A phenylalanine in a short helix near the C-terminus of the target, the SMC-Scp complex subunit ScpB from Bacteroidota, is the landmark of this site. Three helices of a 66-residue minibinder gather around its ring. Nothing here is measured: structures and outcomes alike are computed predictions.

Target: MDFLSNHIEALIFCAPNPITERELQDCLIEMFDAEVPNADIMAGLEAIKKKFETEAFSMELIKSGGGYQFLTKPAYQASISILLKQQSKKRLSNSALETLSIIAYKQPITKSEAEHIRGVNCDYAIQKLLEKELIEIKGKSEGVGRPLLYGTSHQFMDHFGINDLKELPTPKDFGTEENTIGEQQE

Starting binder: QQFAAEILRVFYDNDDDDDDDDEILRRIKGNPRLRAIYDHFRRRYGGTDRQILVLLFMGAVFFRIQ

Co-folded model of the target and the binder:
């Protein structure tokens, strides 16, 4: 039980997203090459929850959307907010966002095609967008040299809460009045 | 087209640095015409102020290149 619960704890900590009890079970069945009853998984999760409820820990085990994750306790929100605000404001420049816009609307597109539209070098912007996983390599062009083709990632879609690139803003979204802009009314 | 250019000027008036989102948002909300566009995006997309600002910027760039 203690050995099993420690594996469960490590898996929850390592997982990039909330992890379900089924995912924990499937992983541990494979690792042990043996059955791991759901009851043992649930007992381990309860033990972990009670362990982290004490003042000794700054984090707690939270179940949300059917999955388990560690989150910081509310008491520490003030310092965490300061840290995250300092970090998040310096991650993407307007230059990088401009390149992202071109890729999002013109994909699949090569670096040189994006540079032509922007009028400047895009090496740094593309590097940053790849690091943030907002764009990805979609393949290679059929042209000479077979340059890489870029497009938006699934993380881009999830980040902005859209399911289809057709949901990206269009020129009509900038005309909020029923009457046209720049033309006299009928 | 005119509004897209005005939106881009708000973002670039702070140099090309991705400066304080709060200041950009204040400038947009302080202009009644830009505020109306912001409110439309908020209704359509929902999300945080940061997410809306990014969508506004991306759309404005697209509209400029069309």
């Amino acid at each position: 039980m203690d050995f099993l619960s420690n594996h469960i704890e490590a898996l929850i900590f390592c997982a990039p997203n909330p992890i379900t009890e089924r995912e924990l079970q499937d992983c541990l069945i494979e690792m042990f090459d043996a059955e791991v009853p759901n009851a043992d998984i649930m007992a381990g999760l309860e033990a972990i929850k009670k362990k982290f409820e004490t003042e000794a820990f700054s984090m707690e085990l939270i179940k949300s959307g059917g999955g388990y994750q560690f989150l910081t306790k509310p008491a520490y929100q003030a310092s965490i907010s300061i840290l995250l605000k300092q970090q998040s404001k310096k991650r993407l420049s307007n230059s990088a966002l401009e390149t992202l816009s071109i890729i999002a609307y013109k994909q699949p597109i090569t670096k040189s095609e994006a540079e032509h539209i922007r009028g400047v070098n895009c090496d740094y912007a593309i590097q940053k967008l790849l690091e943030k996983e907002l764009i990805e390599i979609k393949g290679k062009s059929e042209g000479v040299g077979r340059p890489l083709l870029y497009g938006t990632s699934h993380q881009f879609m999830d980040h902005f809460g859209i399911n289809d690139l057709k949901e990206l803003p269009t020129p009509k979204d900038f005309g909020t009045e029923e009457n046209t802009i720049g033309e006299q009314q009928e | 087209q005119q509004f897209a250019a005005e939106i881009l000027r708000v973002f670039y008036d702070n140099d090309d640095d991705d400066d304080d989102d709060d200041e950009i948002l204040r400038r947009i909300k302080g202009n009644p015409r830009l505020r109306a566009i912001y409110d439309h995006f908020r209704r359509r997309y929902g999300g945080t102020d940061r997410q809306i600002l990014v969508l506004l910027f991306m759309g404005a760039v697209f509209f400029r290149i069309q």

That phenylalanine is the target's F174, and the binder meets it with I7, I37, F41 and A60. The binder's helix 3 runs past the target's E167, P169 and D173, while helix 4 reaches F160 and the helix spanning N94 to Y105. Throughout, residues numbered up to 66 are the binder's, and higher numbers are the target's. Each round makes two swaps in the running best and is compared with it.

## Round 1: F57Y+F63Y

Both swaps add a hydroxyl to a ring. F57, in helix 4, lies against the target's N94, L97 and E98, and F63 rests on P171. The pair is computed to be unfavorable, so the starting design stays. Y63 keeps P171. Y57 holds L97 and hydrogen-bonds to the N94 backbone but leaves E98, so the new bond may cost the ring its fit.

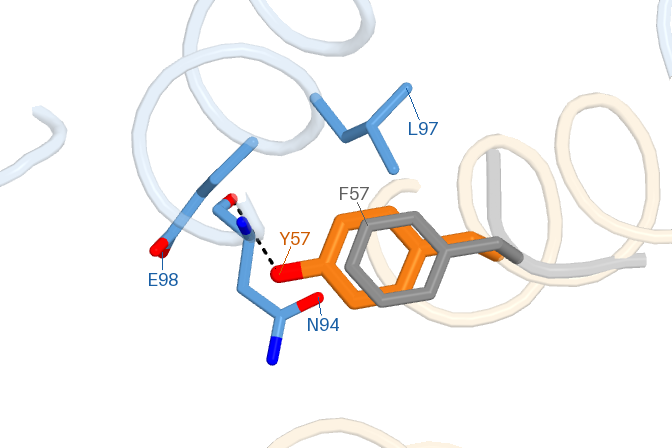
F57Y beside the target's N94, L97 and E98, with the old side chain gray, the new one orange and the target blue. These views use one predicted model apiece and draw its polar contacts as dashes; only those that persist from model to model count as bonds in the text.

## Round 2: Y45I+R50Y

Y45, in helix 3, contacts the target's I162, E167 and P169 and hydrogen-bonds to the E167 backbone, while R50 just grazes K89. The computed effect is neutral, and neither swap is kept. I45 retains I162 and E167 without the hydrogen bond or P169, and Y50 finds no lasting partner. Elsewhere, F11 loses its backbone bond to N94 and L56 reaches F174. A branched hydrocarbon appears tolerable at 45, at least alongside Y50.

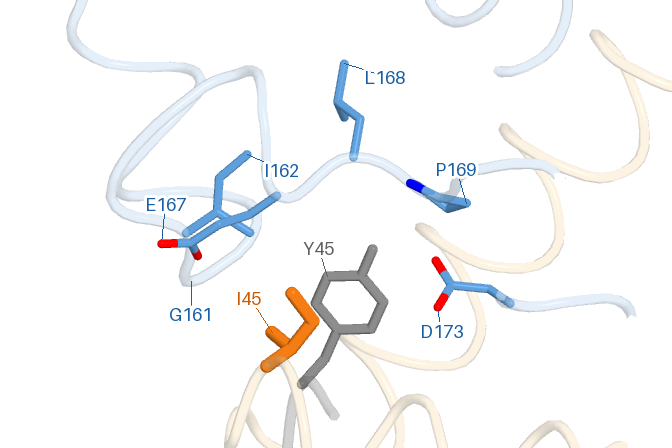
Y45I with the target's I162, E167, P169 and D173.

## Round 3: F3W+L55M

F3, in helix 1, brushes the target's F174, and L55, in helix 4, sits between F160 and P169. The prediction is essentially unchanged, and so is the running best. The larger W3 settles against F174 and M55 keeps both of leucine's partners, though M58 slips off L100. Methionine probably supplies the same nonpolar bulk as leucine.

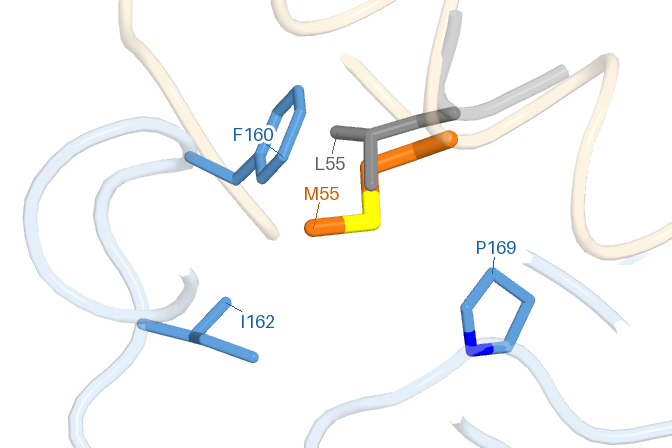
L55M with the target's F160, I162 and P169.

## Round 4: F11G+I37V

F11, in helix 1, hydrogen-bonds through its backbone to the target's N94, and I37, in helix 3, leans on F174. Trimming both is computed to be unfavorable, and the swaps are dropped. V37 still reaches F174, but G11 loses touch with the target and F57 comes away from N94, L97 and E98. The ring of F11 may brace this part of the binder, and glycine also tends to loosen a helix.

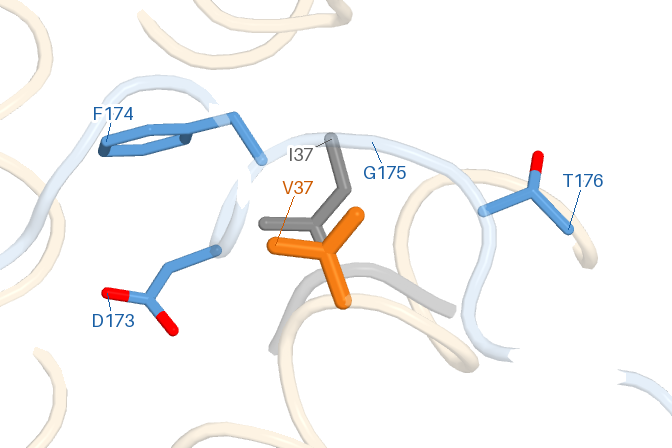
I37V with the target's D173, F174, G175 and T176.

## Round 5: D17I+A60G

D17 lies in a binder loop with no regular target partner, while the methyl of A60, in helix 4, touches F174. The pair comes out neutral in the model and is not carried forward. I17 also stays clear of the target. G60 hardly reaches F174, but A4 now meets that ring, perhaps making up for the missing methyl.

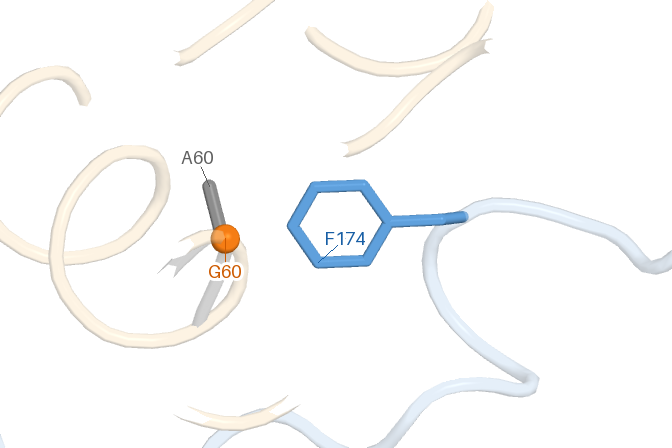
A60G beside the target's F174.

## Round 6: L56M+I65K

L56, in helix 4, makes only glancing contact with the target's F174, and I65, in the binder's tail, lies against I117. This combination is computed to be favorable and becomes the running best. M56 remains marginal to F174, and K65 has no persistent target contact. Around them, F3 closes on F174 and F63 gains Y105, while A60 leaves F174. The swapped residues' own contacts do not explain the gain, which may come from a small resettling of the binder.

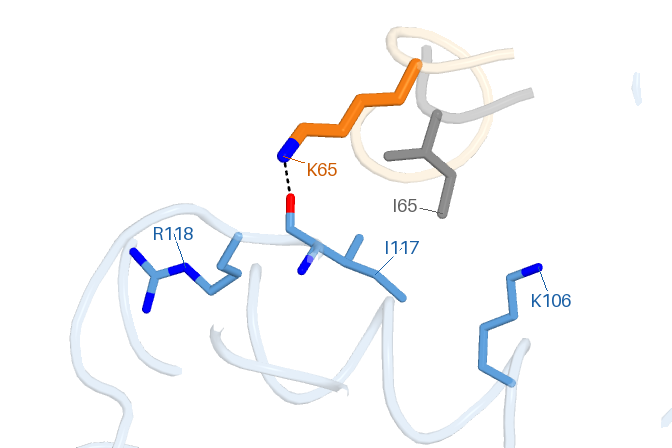
I65K with the target's K106, I117 and R118.

## Round 7: F3V+F57M

F3 now rests on the target's F174, and F57 still spans N94, L97 and E98. Replacing both rings is computed to be strongly unfavorable, so the round 6 design stands. V3 still touches F174. M57 keeps N94 and L97 but misses E98, and the salt bridge from R64 to E98 goes too. Tyrosine at 57 also lost E98, which suggests that phenylalanine fits this surface particularly well, though neither replacement is tested alone.

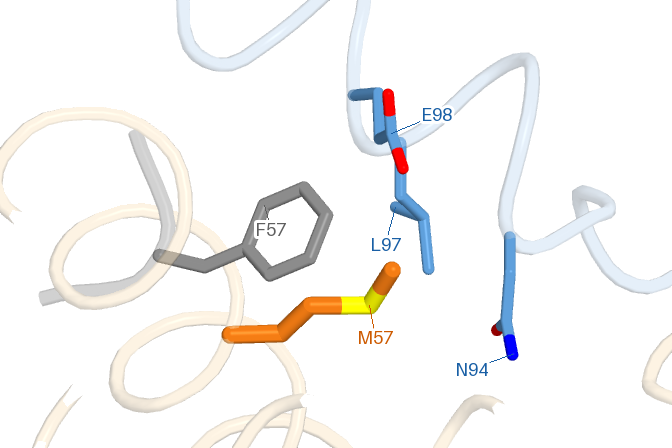
F57M with the target's N94, L97 and E98.

## Round 8: F11L+R43M

F11 has its backbone bond to the target's N94, whereas R43, in helix 3, holds nothing on the target. The computed result is unfavorable, and both swaps are discarded. M43 is equally uninvolved, L11 only skims R91 and N94, and R64 again parts from E98. Leucine is hydrophobic and suits a helix, so if position 11 is responsible, the size or flat shape of phenylalanine may be what counts.

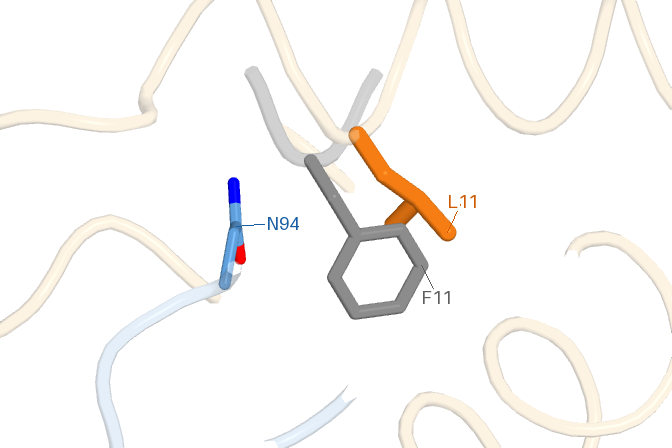
F11L beside the target's N94.

## Round 9: H40R+V61Y

H40, in helix 3, lies against the target's D173 and hydrogen-bonds to it. V61, in helix 4, touches E98 and S101. Together the swaps are computed to be strongly favorable, and they join M56 and K65 in the running best.

R40 stays against D173 and hydrogen-bonds to the backbone of D173 and G175, on either side of F174. Y61 keeps valine's partners and extends to I102. Arginine's length and multiple donors plausibly suit exposed backbone carbonyls, while tyrosine covers more of the target helix, but the credit cannot be divided. A60 returns to F174 as F3 leaves it. The gain comes despite loss of the bridge between R64 and E98, which therefore looks dispensable.

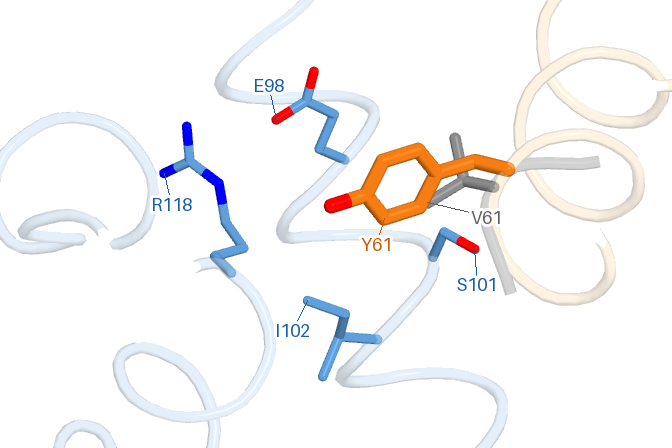
V61Y with the target's E98, S101, I102 and R118.

## Round 10: Q2H+F11N

Q2, at the binder's N-terminus, has no settled target contact, and F11 still makes its backbone bond to N94. This pair is computed to be strongly unfavorable, leaving the round 9 design in place. H2 stays away from the target, while N11 hydrogen-bonds to R91 and N94. However, R50 loses the hold it has by now on K89 and R91, and Y61 leaves S101. New polar bonds seem a poor substitute for the support of a large ring.

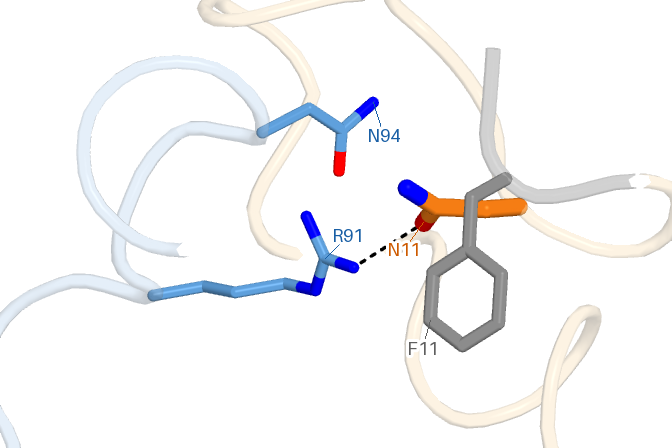
F11N with the target's R91 and N94.

## Round 11: R44Y+Y61F

R44, in helix 3, forms a salt bridge with the target's D173 and a hydrogen bond to the E167 backbone. Y61 covers E98, S101 and I102. The model finds the pair unfavorable, and it is set aside. Y44 makes no stable target contact, and F61 keeps E98 and I102 without S101. Losing a positive charge beside an acidic stretch is the likelier cause, though the missing hydroxyl at 61 could contribute.

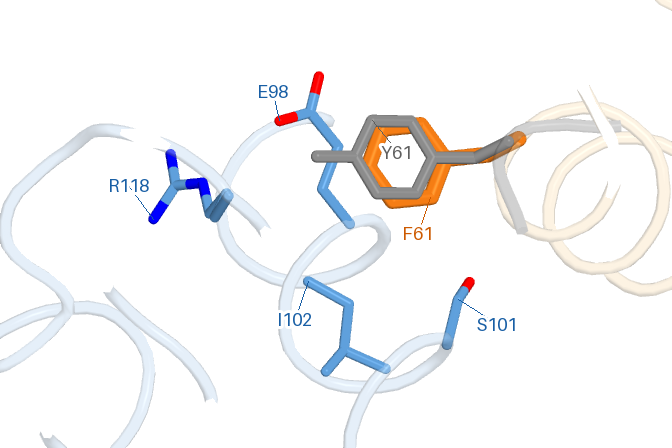
Y61F with the target's E98, S101, I102 and R118.

## Round 12: R44T+Y45F

R44 and Y45 both hydrogen-bond to the target's E167 backbone. R44 also pairs with D173, and Y45 contacts I162 and P169. Changing these neighbors is computed to be unfavorable, so both remain as they were. T44 scarcely reaches D173, F45 shifts toward L168, P169 and D173, and R40 loses its bond to the D173 backbone. With threonine too short and phenylalanine lacking a hydroxyl, the E167 backbone loses its partners, which probably loosens this edge.

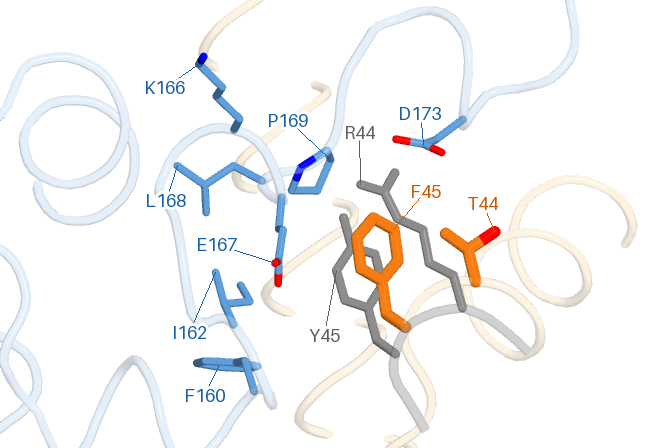
R44T+Y45F with the target's I162, E167, L168, P169 and D173.

## Round 13: Y12R+F63N

Y12, in helix 1, lies against the target's N94 and hydrogen-bonds to E98. F63 now touches Y105, T170 and P171. The outcome is computed to be unfavorable, and the running best holds. R12 only brushes N94 and forms no salt bridge with E98, while N63 retains just P171. A new bridge from D15 to R91 apparently cannot repay the aromatic surface lost.

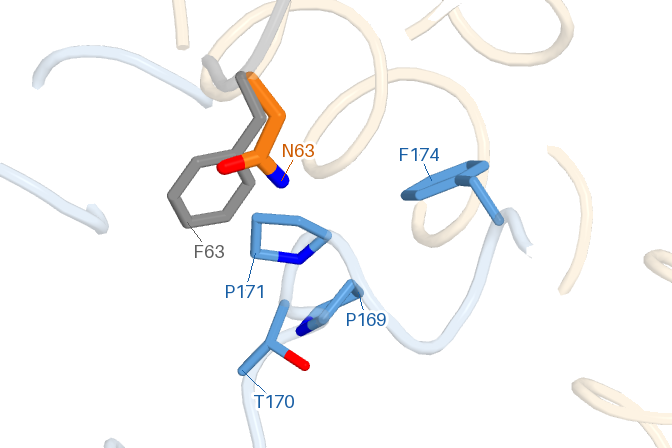
F63N with the target's P169, T170, P171 and F174, the old binder laid onto the new pose.

## Round 14: F11V+F62T

F11 bonds through its backbone to the target's N94, and F62, in helix 4, lies along Y105 and K106. These smaller side chains are computed to be unfavorable and are not adopted. V11 disengages from the target, T62 keeps only Y105, and M58 loses its backbone bond to S101. Both replacements branch close to the backbone, so they may suit a helix less well besides covering less surface.

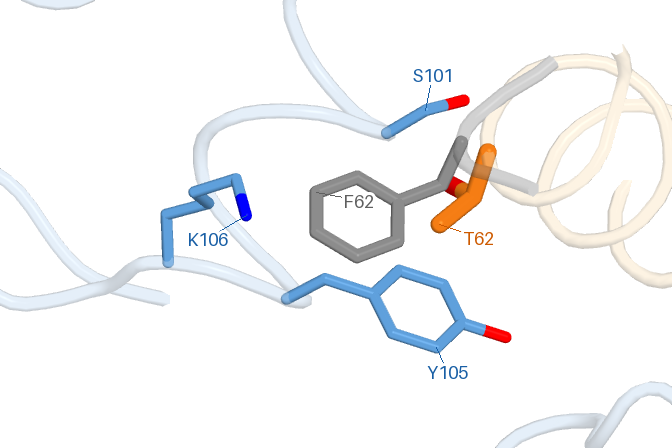
F62T with the target's S101, Y105 and K106.

## Round 15: Y45W+L55S

Y45 contacts the target's I162, E167 and P169 and bonds to the E167 backbone, while L55 sits between F160 and P169. In the prediction this exchange is unfavorable, and neither swap is retained. W45 preserves the hydrogen bond but trades I162 for D173, and R44 loses its own bond to E167. S55 leaves F160 and hardly meets P169. Since methionine was tolerated at 55, a small polar residue may leave this nonpolar patch underfilled, although tryptophan's bulk could share the blame.

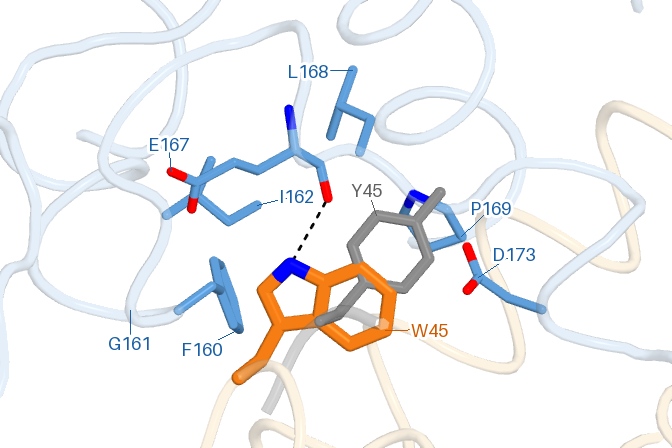
Y45W with the target's I162, E167, P169 and D173.

## The final design

The overall best is the round 9 design, carrying H40R+L56M+V61Y+I65K. Relative to the start it is computed to be strongly favorable, and its interface is predicted with confidence.

Final binder: QQFAAEILRVFYDNDDDDDDDDEILRRIKGNPRLRAIYDRFRRRYGGTDRQILVLMFMGAYFFRKQ

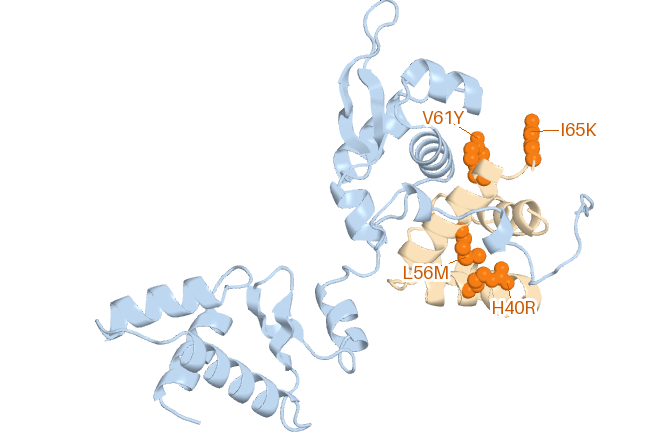
The final complex, with the target pale blue, the binder pale orange and the side chains that differ from the start as orange spheres.

## What this target wants

Because the swaps come in pairs, preferences at single positions are inferences. The predictions favor a nonpolar cradle for the target's F174, built from the binder's I7, I37, F41 and A60, with long, positively charged donors beside it. R40 reaches the backbone at D173 and G175, and R44 engages D173 and the E167 backbone. Tyrosine at 45 adds a bond to E167, though isoleucine is tolerated there. Position 55 suits leucine or methionine against F160 and P169.

Along the target helix from N94 to K106, the predictions favor broad side chains: tyrosine at 12 and 61, phenylalanine at 57, 62 and 63, and M58 against L100, S101 and F156. They also favor F11, probably more as a structural support than for its backbone bond, which round 2 loses without penalty.

The changes to avoid, on these predictions, are shrinking the rings at 11, 57, 62 and 63, removing the arginine at 44, and placing a small polar residue at 55. An added hydrogen bond or salt bridge is no assurance of a better design when it comes at the expense of close packing.